Biochemist: What surface does this minibinder cover on its target, the ChsH2 C-terminal OB-fold domain-containing protein from Halobacteria?

The target sequence is MSESPPRFPATRCADCGLLYGHEAYICRECGSETFAEAPLDGTGTVYARTTIRVPGSDQQGEEPFEVAVVDVGGEETVRVTARLEENPELGPDDPVEFVDRRDGVFYFRAA

The starting binder, 69 residues long, is DINSEIFFKGLLAFAYLVEKTGKKASVDITFFFSKDGALIEVSGDDRKILEELKKVLEKFLPNYPVRIN

Folding the sequences together gives this model.
């Protein structure tokens, strides 16, 4: 069990170095189709957040979904859209840490 | 599954809003479903951001009324 957050699995254009948080298949800067792994520090900050609520009856109420736009990394950062685990009460500028990626969705938690 | 599609479109609308405006946003989006249809309510502390969010949601979910509250 790791005591620090896992690194964020960013990618980078192999030809021009442009960094991506969400996967890309063609570099928007130079048109390359070649990308390399570029893991970043898993710490980040919330840029914007929303809570998506779907109220229901007692039998089928859905938990709210906390979603954020997060700037993740260290000296180099990427901005990604992600879910927040455990529905923390976070807002802009609050710290978060990367958890993992599930079914193409990035998850962060309060730091 | 209907919740999954509407959730995804709500997520896309929010992401688009943040990209378009460049603003730090803190908003709530509530979906009320009934057998007769759905209603979307948005709330937060910045009316201007909520107005933009309403426009984006109406574009992504055109048959759903959106109210600011």
């Amino acid at each position: 069990m790791s005591e620090s957050p896992p690194r964020f699995p960013a990618t980078r254009c192999a030809d021009c170095g442009l960094l991506y948080g969400h996967e890309a298949y063609i570099c928007r800067e130079c048109g390359s189709e070649t990308f390399a792994e570029a893991p970043l520090d898993g710490t980040g900050t919330v840029y914007a957040r929303t809570t998506i609520r779907v109220p229901g009856s007692d039998q089928q109420g859905e938990e709210p979904f906390e979603v954020a736009v997060v700037d993740v990394g260290g000296e180099e950062t990427v901005r990604v859209t992600a879910r927040l685990e455990e529905n923390p009460e976070l807002g802009p500028d609050d710290p978060v840490e990367f958890v993992d990626r599930r079914d193409g969705v990035f998850y962060f938690r309060a730091a | 599954d209907i919740n999954s599609e509407i959730f995804f479109k709500g997520l896309l609308a929010f992401a688009y809003l943040v990209e378009k405006t460049g603003k730090k946003a803190s908003v709530d989006i509530t979906f009320f479903f009934s057998k007769d249809g759905a209603l979307i309510e948005v709330s937060g502390d910045d009316r201007k951001i909520l107005e933009e969010l309403k426009k984006v949601l109406e574009k992504f979910l055109p048959n759903y009324p959106v109210r600011i509250n």

Structural biologist: Mostly strands. The binder's first strand pairs with the target's backbone at Arg49, Thr51 and Arg53, while its first helix covers a largely nonpolar patch that includes the target's Tyr47, Ala48, Ile52, Val67 and Val69. All the structures and binding effects we discuss are inferred by computation, not observed. Each trial alters the best design so far, which we call the template.

Biochemist: Is the K24T variant predicted to bind more tightly than the starting design?

Structural biologist: No, less tightly. Lys24, in a binder loop, lies against the target's Tyr47 and Pro92 and forms a salt bridge with Asp93. Threonine is short and uncharged, so losing that bridge is a plausible cost, though the variant cannot be placed reliably enough to tell.

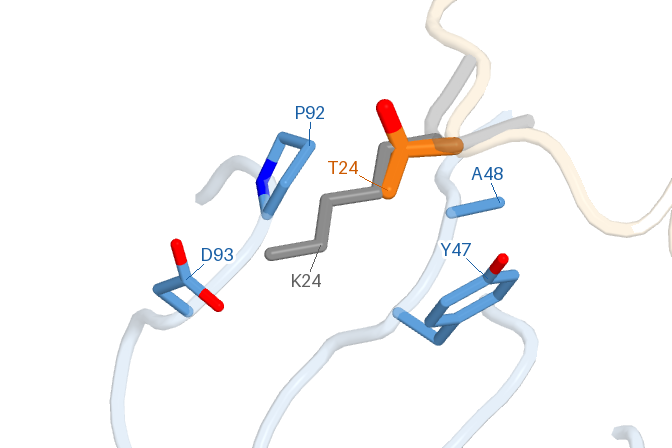
K24T is shown with the old side chain in gray, the new one in orange, and the target's Tyr47, Ala48, Pro92 and Asp93 in blue. Dashes in these pictures mark polar contacts in a single prediction; the discussion ignores those that don't recur across predictions.

Biochemist: Does V18G help or hurt?

Structural biologist: It hurts predicted binding badly. Val18, on the binder's helix, rests on the target's Tyr47, Ala48 and Val69. The variant's modelled arrangement is uncertain, but glycine presumably leaves that patch uncovered and may also loosen the helix.

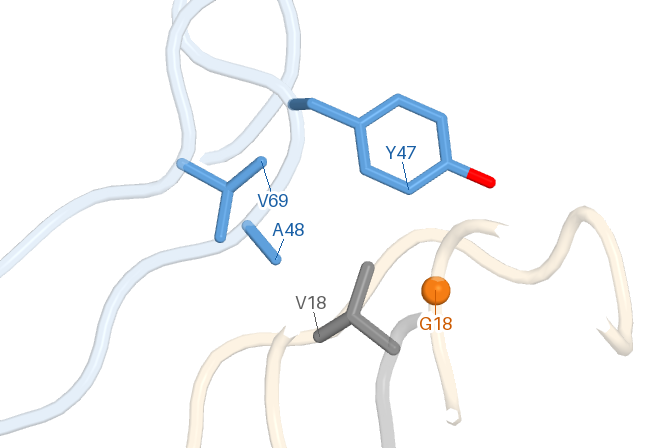
V18G is shown beside the target's Tyr47, Ala48 and Val69.

Biochemist: Is the L11I variant expected to be worse at binding than the template?

Structural biologist: No, it's far better, and it becomes the template. On the binder's helix, Leu11 touches the target's Val67 and Thr81, whereas Ile11 keeps only Val67. Nearby, the binder's Phe7 shifts from the target's Phe65 to Val54. These modest changes don't explain so large a gain.

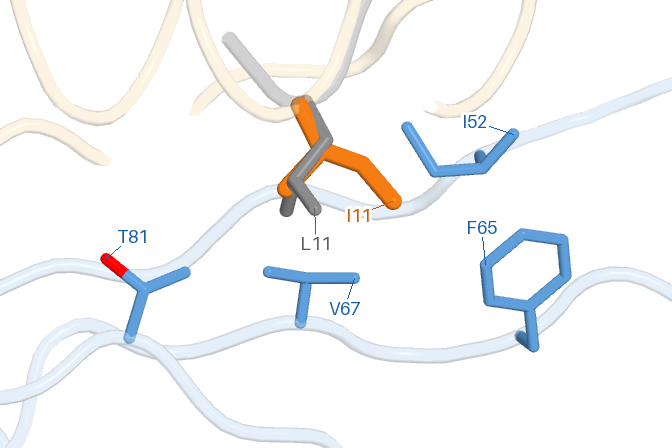
L11I is shown with the target's Ile52, Phe65, Val67 and Thr81.

Biochemist: Does V27Y make the modelled binding tighter?

Structural biologist: No, much weaker. Like valine, tyrosine at this binder strand position makes backbone hydrogen bonds to the target's Arg49, Thr50 and Thr51 and leans on Thr50. Its surroundings change, however: the binder's Ile29 loses the target's Ile52, while the binder's Phe7 and Phe14 pick up contacts. The bulky ring may force an unfavorable repacking.

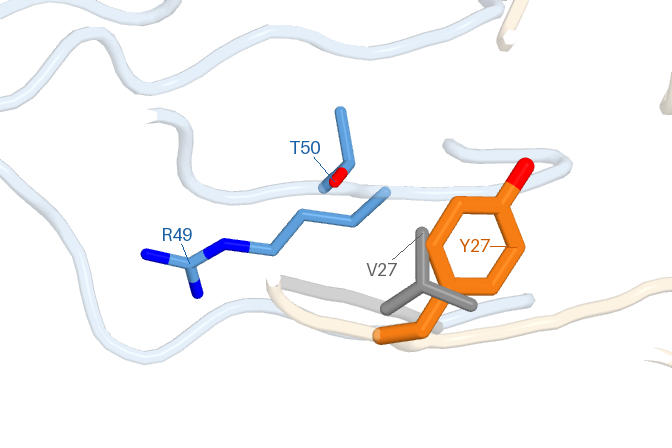
V27Y is shown next to the target's Arg49 and Thr50.

Biochemist: Does A15L+A25I help or hurt?

Structural biologist: It helps, by prediction, and both substitutions enter the template. On the binder's helix, Ala15 only grazes the target's Thr81, while the longer leucine settles against it. In the binder's loop, Ile25 keeps alanine's backbone bond to the target's Arg49, and its neighbors Lys24 and Ser26 gain packing on the target's Asp93 and Pro92, respectively. Some packing on the target's Val69 and Thr50 is lost. The fit may be better overall, but neither substitution can take the credit alone.

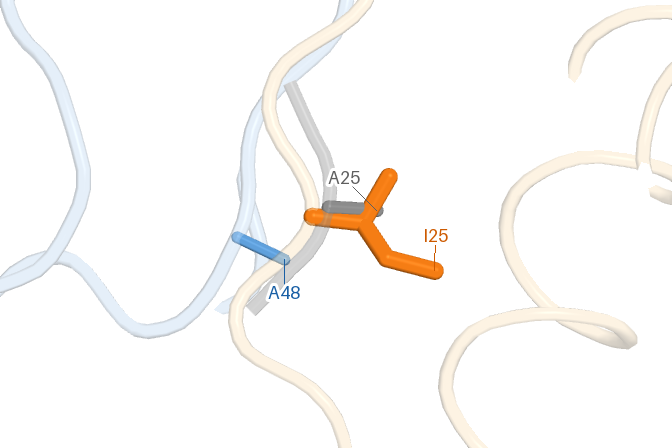
A25I is shown beside the target's Ala48.

Biochemist: Is the E5R+F7I variant worse at binding?

Structural biologist: No, it's predicted to be better, and it becomes the template. Both positions are on the binder's helix. Neither Glu5 nor Arg5 holds a steady contact with the target. Phe7 rests on the target's Val54, whereas Ile7 just brushes Ile52, Val54, Glu62 and Phe65. The contacts offer no clear reason for the gain, and the two effects can't be separated.

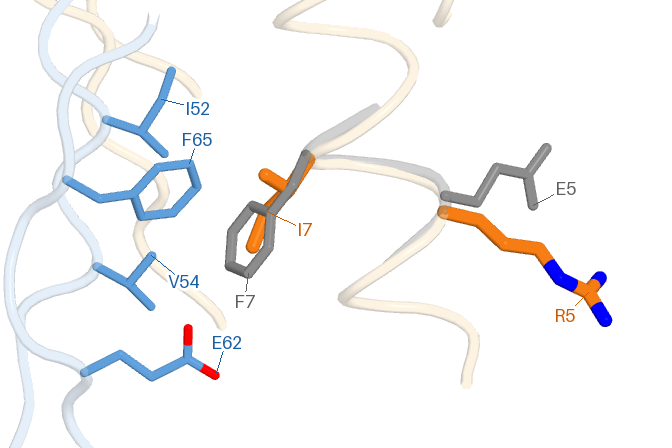
E5R+F7I is shown with the target's Ile52, Val54, Glu62 and Phe65.

Biochemist: Is the F33V variant computed to bind more tightly than this template?

Structural biologist: No, about as tightly, so the template stays. Phe33, on the binder's strand, contacts Val54 in a target loop, while the smaller valine only skims the target's Ser57 and Gln60. That suggests the ring's contact is dispensable.

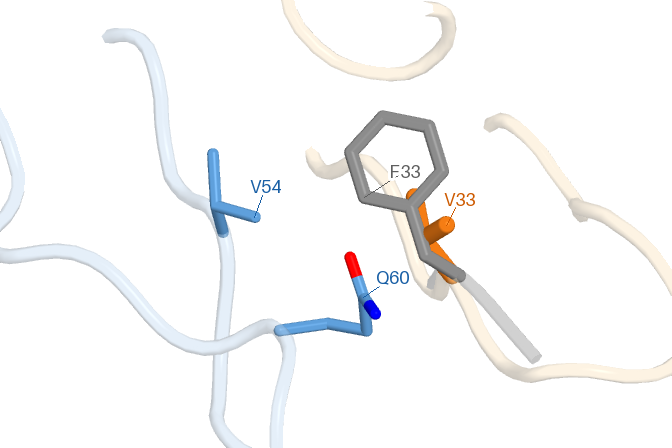
F33V is shown near the target's Val54 and Gln60.

Biochemist: Does I29Y+F31H help or hurt predicted binding?

Structural biologist: Neither, and the pair isn't kept. Both binder strand positions retain their backbone bonds to the target. Tyr29 adds the target's Thr50 to the existing contact with Ile52, while His31 gives up phenylalanine's contact with Ile52, and the binder's Thr30 comes off the target's Arg53. Gains and losses may cancel, or the preserved strand pairing may matter more than either.

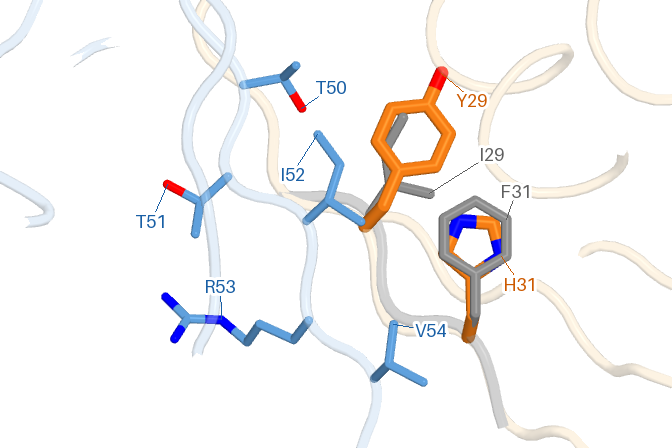
I29Y+F31H is shown along the target's Thr50, Thr51, Ile52, Arg53 and Val54.

Biochemist: Is the I25V variant a worse binder than the template?

Structural biologist: No, they're predicted to be comparable, and Ile25 stays. Either residue in this binder loop bonds to the target's Arg49 backbone to backbone, so isoleucine's extra carbon seems to add little.

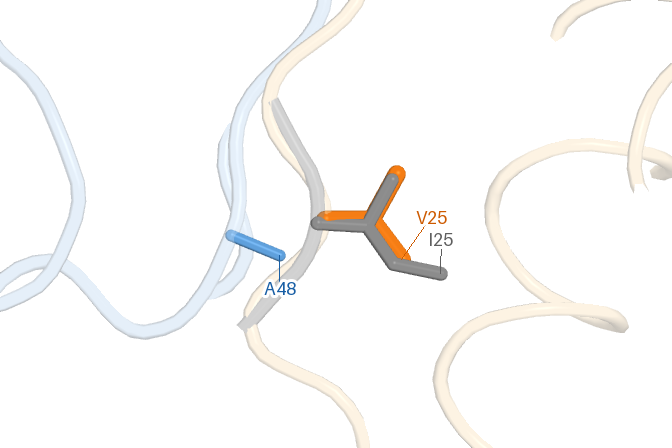
I25V is shown next to the target's Ala48.

Biochemist: Does the I11W variant hold the target more tightly?

Structural biologist: No, less tightly in the predictions. In the current template, the binder's Ile11 nestles among the target's Ile52, Phe65 and Val67. Tryptophan keeps Phe65 and Val67 and reaches Arg83, but both it and the binder's Ile29 lose touch with Ile52. Its double ring is probably too bulky for this nonpolar patch.

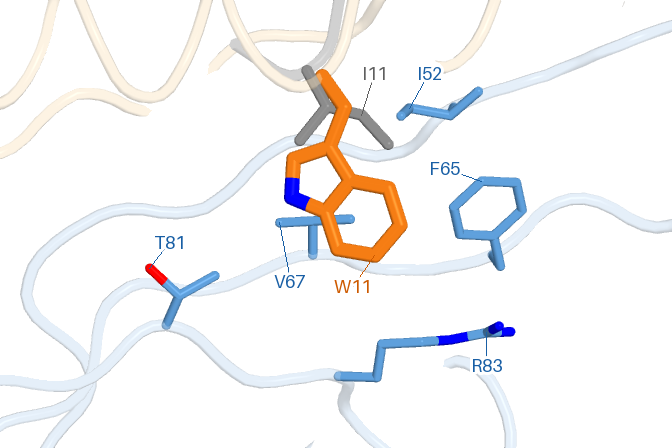
I11W is shown among the target's Ile52, Phe65, Val67, Thr81 and Arg83.

Biochemist: Is F31P expected to help or hurt?

Structural biologist: To hurt. The binder's Phe31 covers the target's Ile52 and pairs with the backbone of Arg53. Proline makes only glancing contacts there, and the binder's Asp28 also loses its salt bridge to Arg53. Proline has no backbone amide hydrogen to donate and suits strands poorly. Since the His31 variant keeps the backbone bond and tolerates losing the packing, broken pairing is the likelier cause.

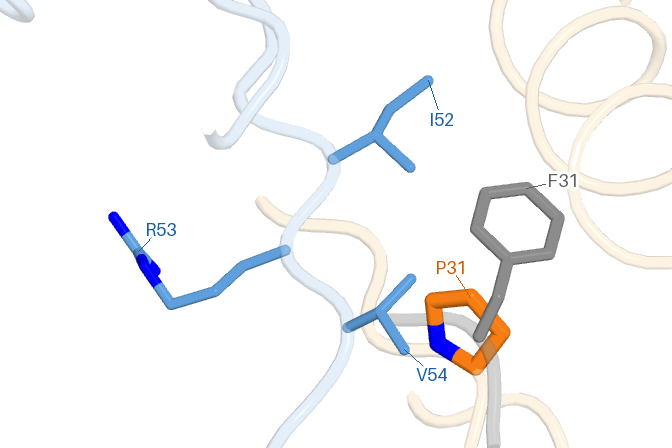
F31P is shown beside the target's Ile52, Arg53 and Val54.

Biochemist: Is the V27L variant worse in modelled binding?

Structural biologist: No, it's comparable, and the template is unchanged. Leucine preserves the binder's backbone bonds to the target's Arg49, Thr50 and Thr51. This strand position apparently has room for a slightly larger aliphatic side chain, though not for tyrosine.

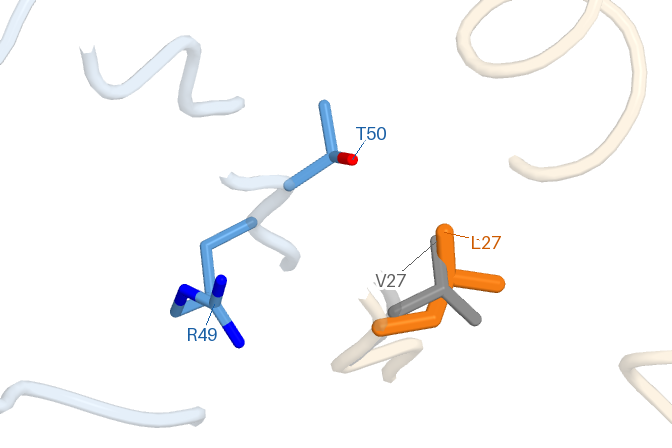
V27L is shown with the target's Arg49 and Thr50.

Biochemist: Does S26I+I29L tighten binding?

Structural biologist: No, predicted binding is about as tight, so neither strand substitution is kept. The binder's Ser26 hydrogen-bonds to the target's Arg49 and touches Pro92, whereas isoleucine lies against Ala48, Arg49, Gly91 and Pro92. The binder's Leu29 reproduces the contacts of Ile29. The added packing may offset the losses, which include the salt bridge from the binder's Asp28 to the target's Arg49.

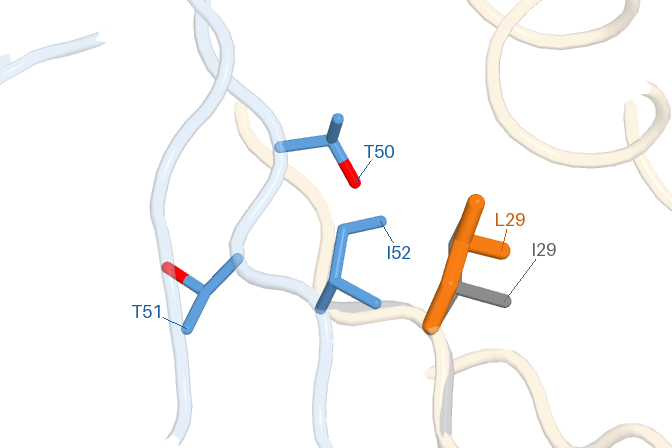
I29L is shown alongside the target's Thr50, Thr51 and Ile52.

Biochemist: Does I11T+V27A help or hurt?

Structural biologist: Neither, as computed, so the template stands. The binder's Thr11 keeps the target's Val67 but lets go of Ile52 and Phe65. The binder's Ala27 loses its backbone pairing with the target's Thr51. Neighbors may compensate, since the binder's Ile7 now meets the target's Phe65 and the binder's Asp28 bonds to the backbone of Thr51.

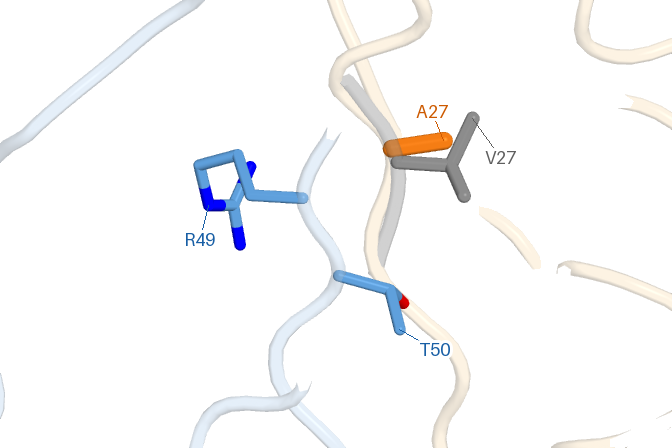
V27A is shown near the target's Arg49 and Thr50.

Biochemist: Is the I29T variant predicted to bind worse?

Structural biologist: No, about the same, and Ile29 remains. Threonine holds the binder strand's pairing with the target's Thr51 and Arg53, and trades packing on Ile52 for a hydrogen bond to Thr50. Like isoleucine, it is beta-branched and suits a strand, which may make the exchange easy.

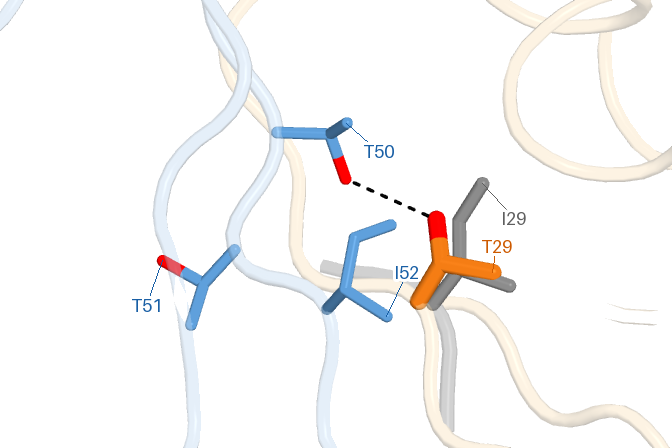
I29T is shown with the target's Thr50, Thr51 and Ile52.

Biochemist: Does the F14Q variant bind more tightly than the template?

Structural biologist: No, it's expected to bind far less tightly. From the binder's helix, Phe14 spreads across the target's Ala48, Arg49 and Thr50. Glutamine engages only Thr50, with a hydrogen bond, and the binder's Val27 loses some of its hydrogen bonding to Arg49 and Thr50. A flexible polar side chain seems a poor replacement for a broad nonpolar ring beside the paired strands.

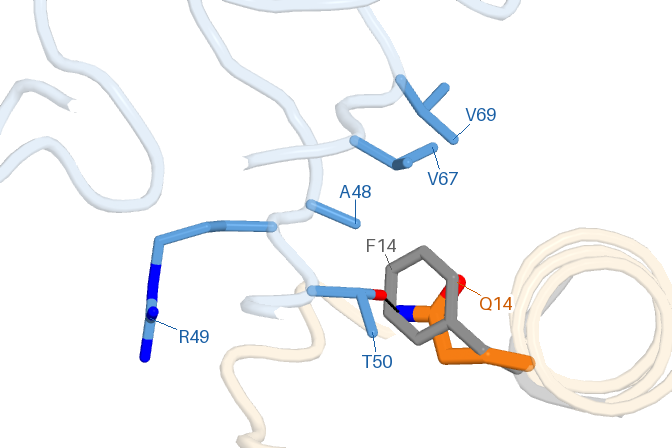
F14Q is shown among the target's Ala48, Arg49, Thr50, Val67 and Val69.

Biochemist: Does S26N help or hurt in the predictions?

Structural biologist: Neither, so Ser26 stays on the binder's strand. Asparagine still touches the target's Pro92 but drops the hydrogen bond to Arg49, and the binder's Asp28 loses its salt bridge to that arginine. As with S26I+I29L, those polar links appear expendable.

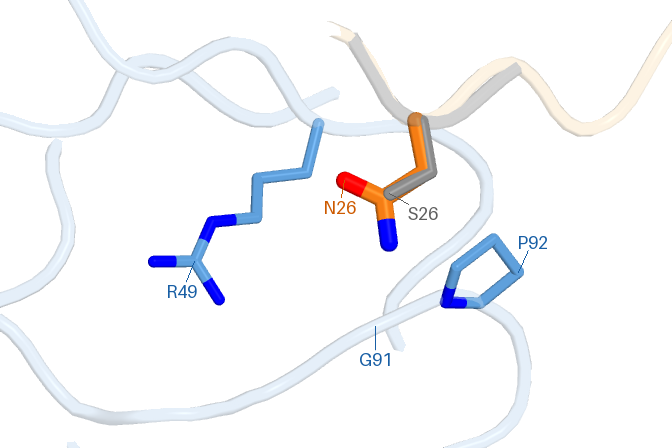
S26N is shown beside the target's Arg49, Gly91 and Pro92.

Biochemist: Is the I11L variant worse at binding than the template?

Structural biologist: No, they're computed to be comparable, and Ile11 is retained. Leucine on the binder's helix keeps the target's Ile52 and Val67 and loses Phe65. This reverses L11I without erasing its large gain, so the preference probably depends on the surrounding binder residues, several of which now differ.

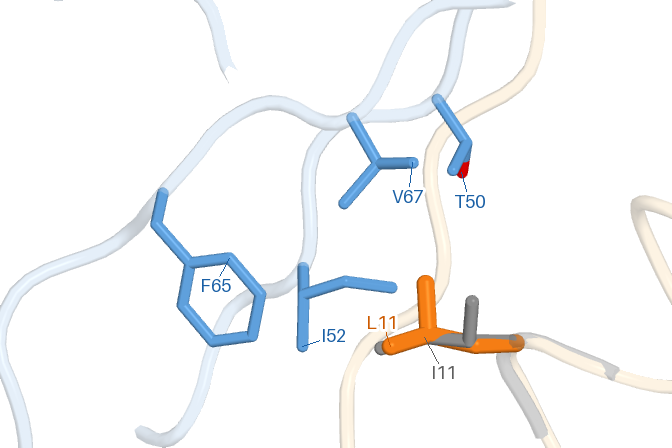
I11L is shown with the target's Thr50, Ile52, Phe65 and Val67.

Biochemist: Which design comes out best overall?

Structural biologist: The one carrying E5R+F7I+L11I+A15L+A25I. It is predicted to bind far better than the start, and its interface is modelled with confidence.

Its sequence is DINSRIIFKGILAFLYLVEKTGKKISVDITFFFSKDGALIEVSGDDRKILEELKKVLEKFLPNYPVRIN

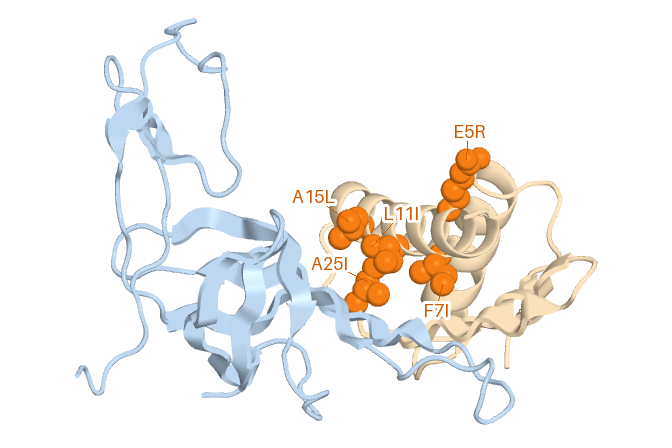
The whole final complex is shown with the target in pale blue, the binder in pale orange, and the side chains that differ from the start as orange spheres.

Biochemist: So what does this target want from a binder?

Structural biologist: The predictions favor a nonpolar helix face beside a paired strand. On the binder's helix, that means an aromatic Phe14 over the target's Ala48 to Thr50, a nonpolar Val18 against Tyr47 and Ala48, and a medium-sized residue such as Ile11 on Val67. In the binder's loop, they favor a positive Lys24 near the target's Asp93. The binder's Leu15 with Ile25, and Arg5 with Ile7, are favored as pairs.

Along the binder's strand, backbone pairing from positions 27, 29 and 31 to the target's Arg49, Thr51 and Arg53 seems to matter more than the exact side chains, and positions 26, 29 and 33 accept the replacements tried. The choices to avoid in the binder are large rings at 11 or 27, proline at 31, glutamine at 14, glycine at 18 and threonine at 24.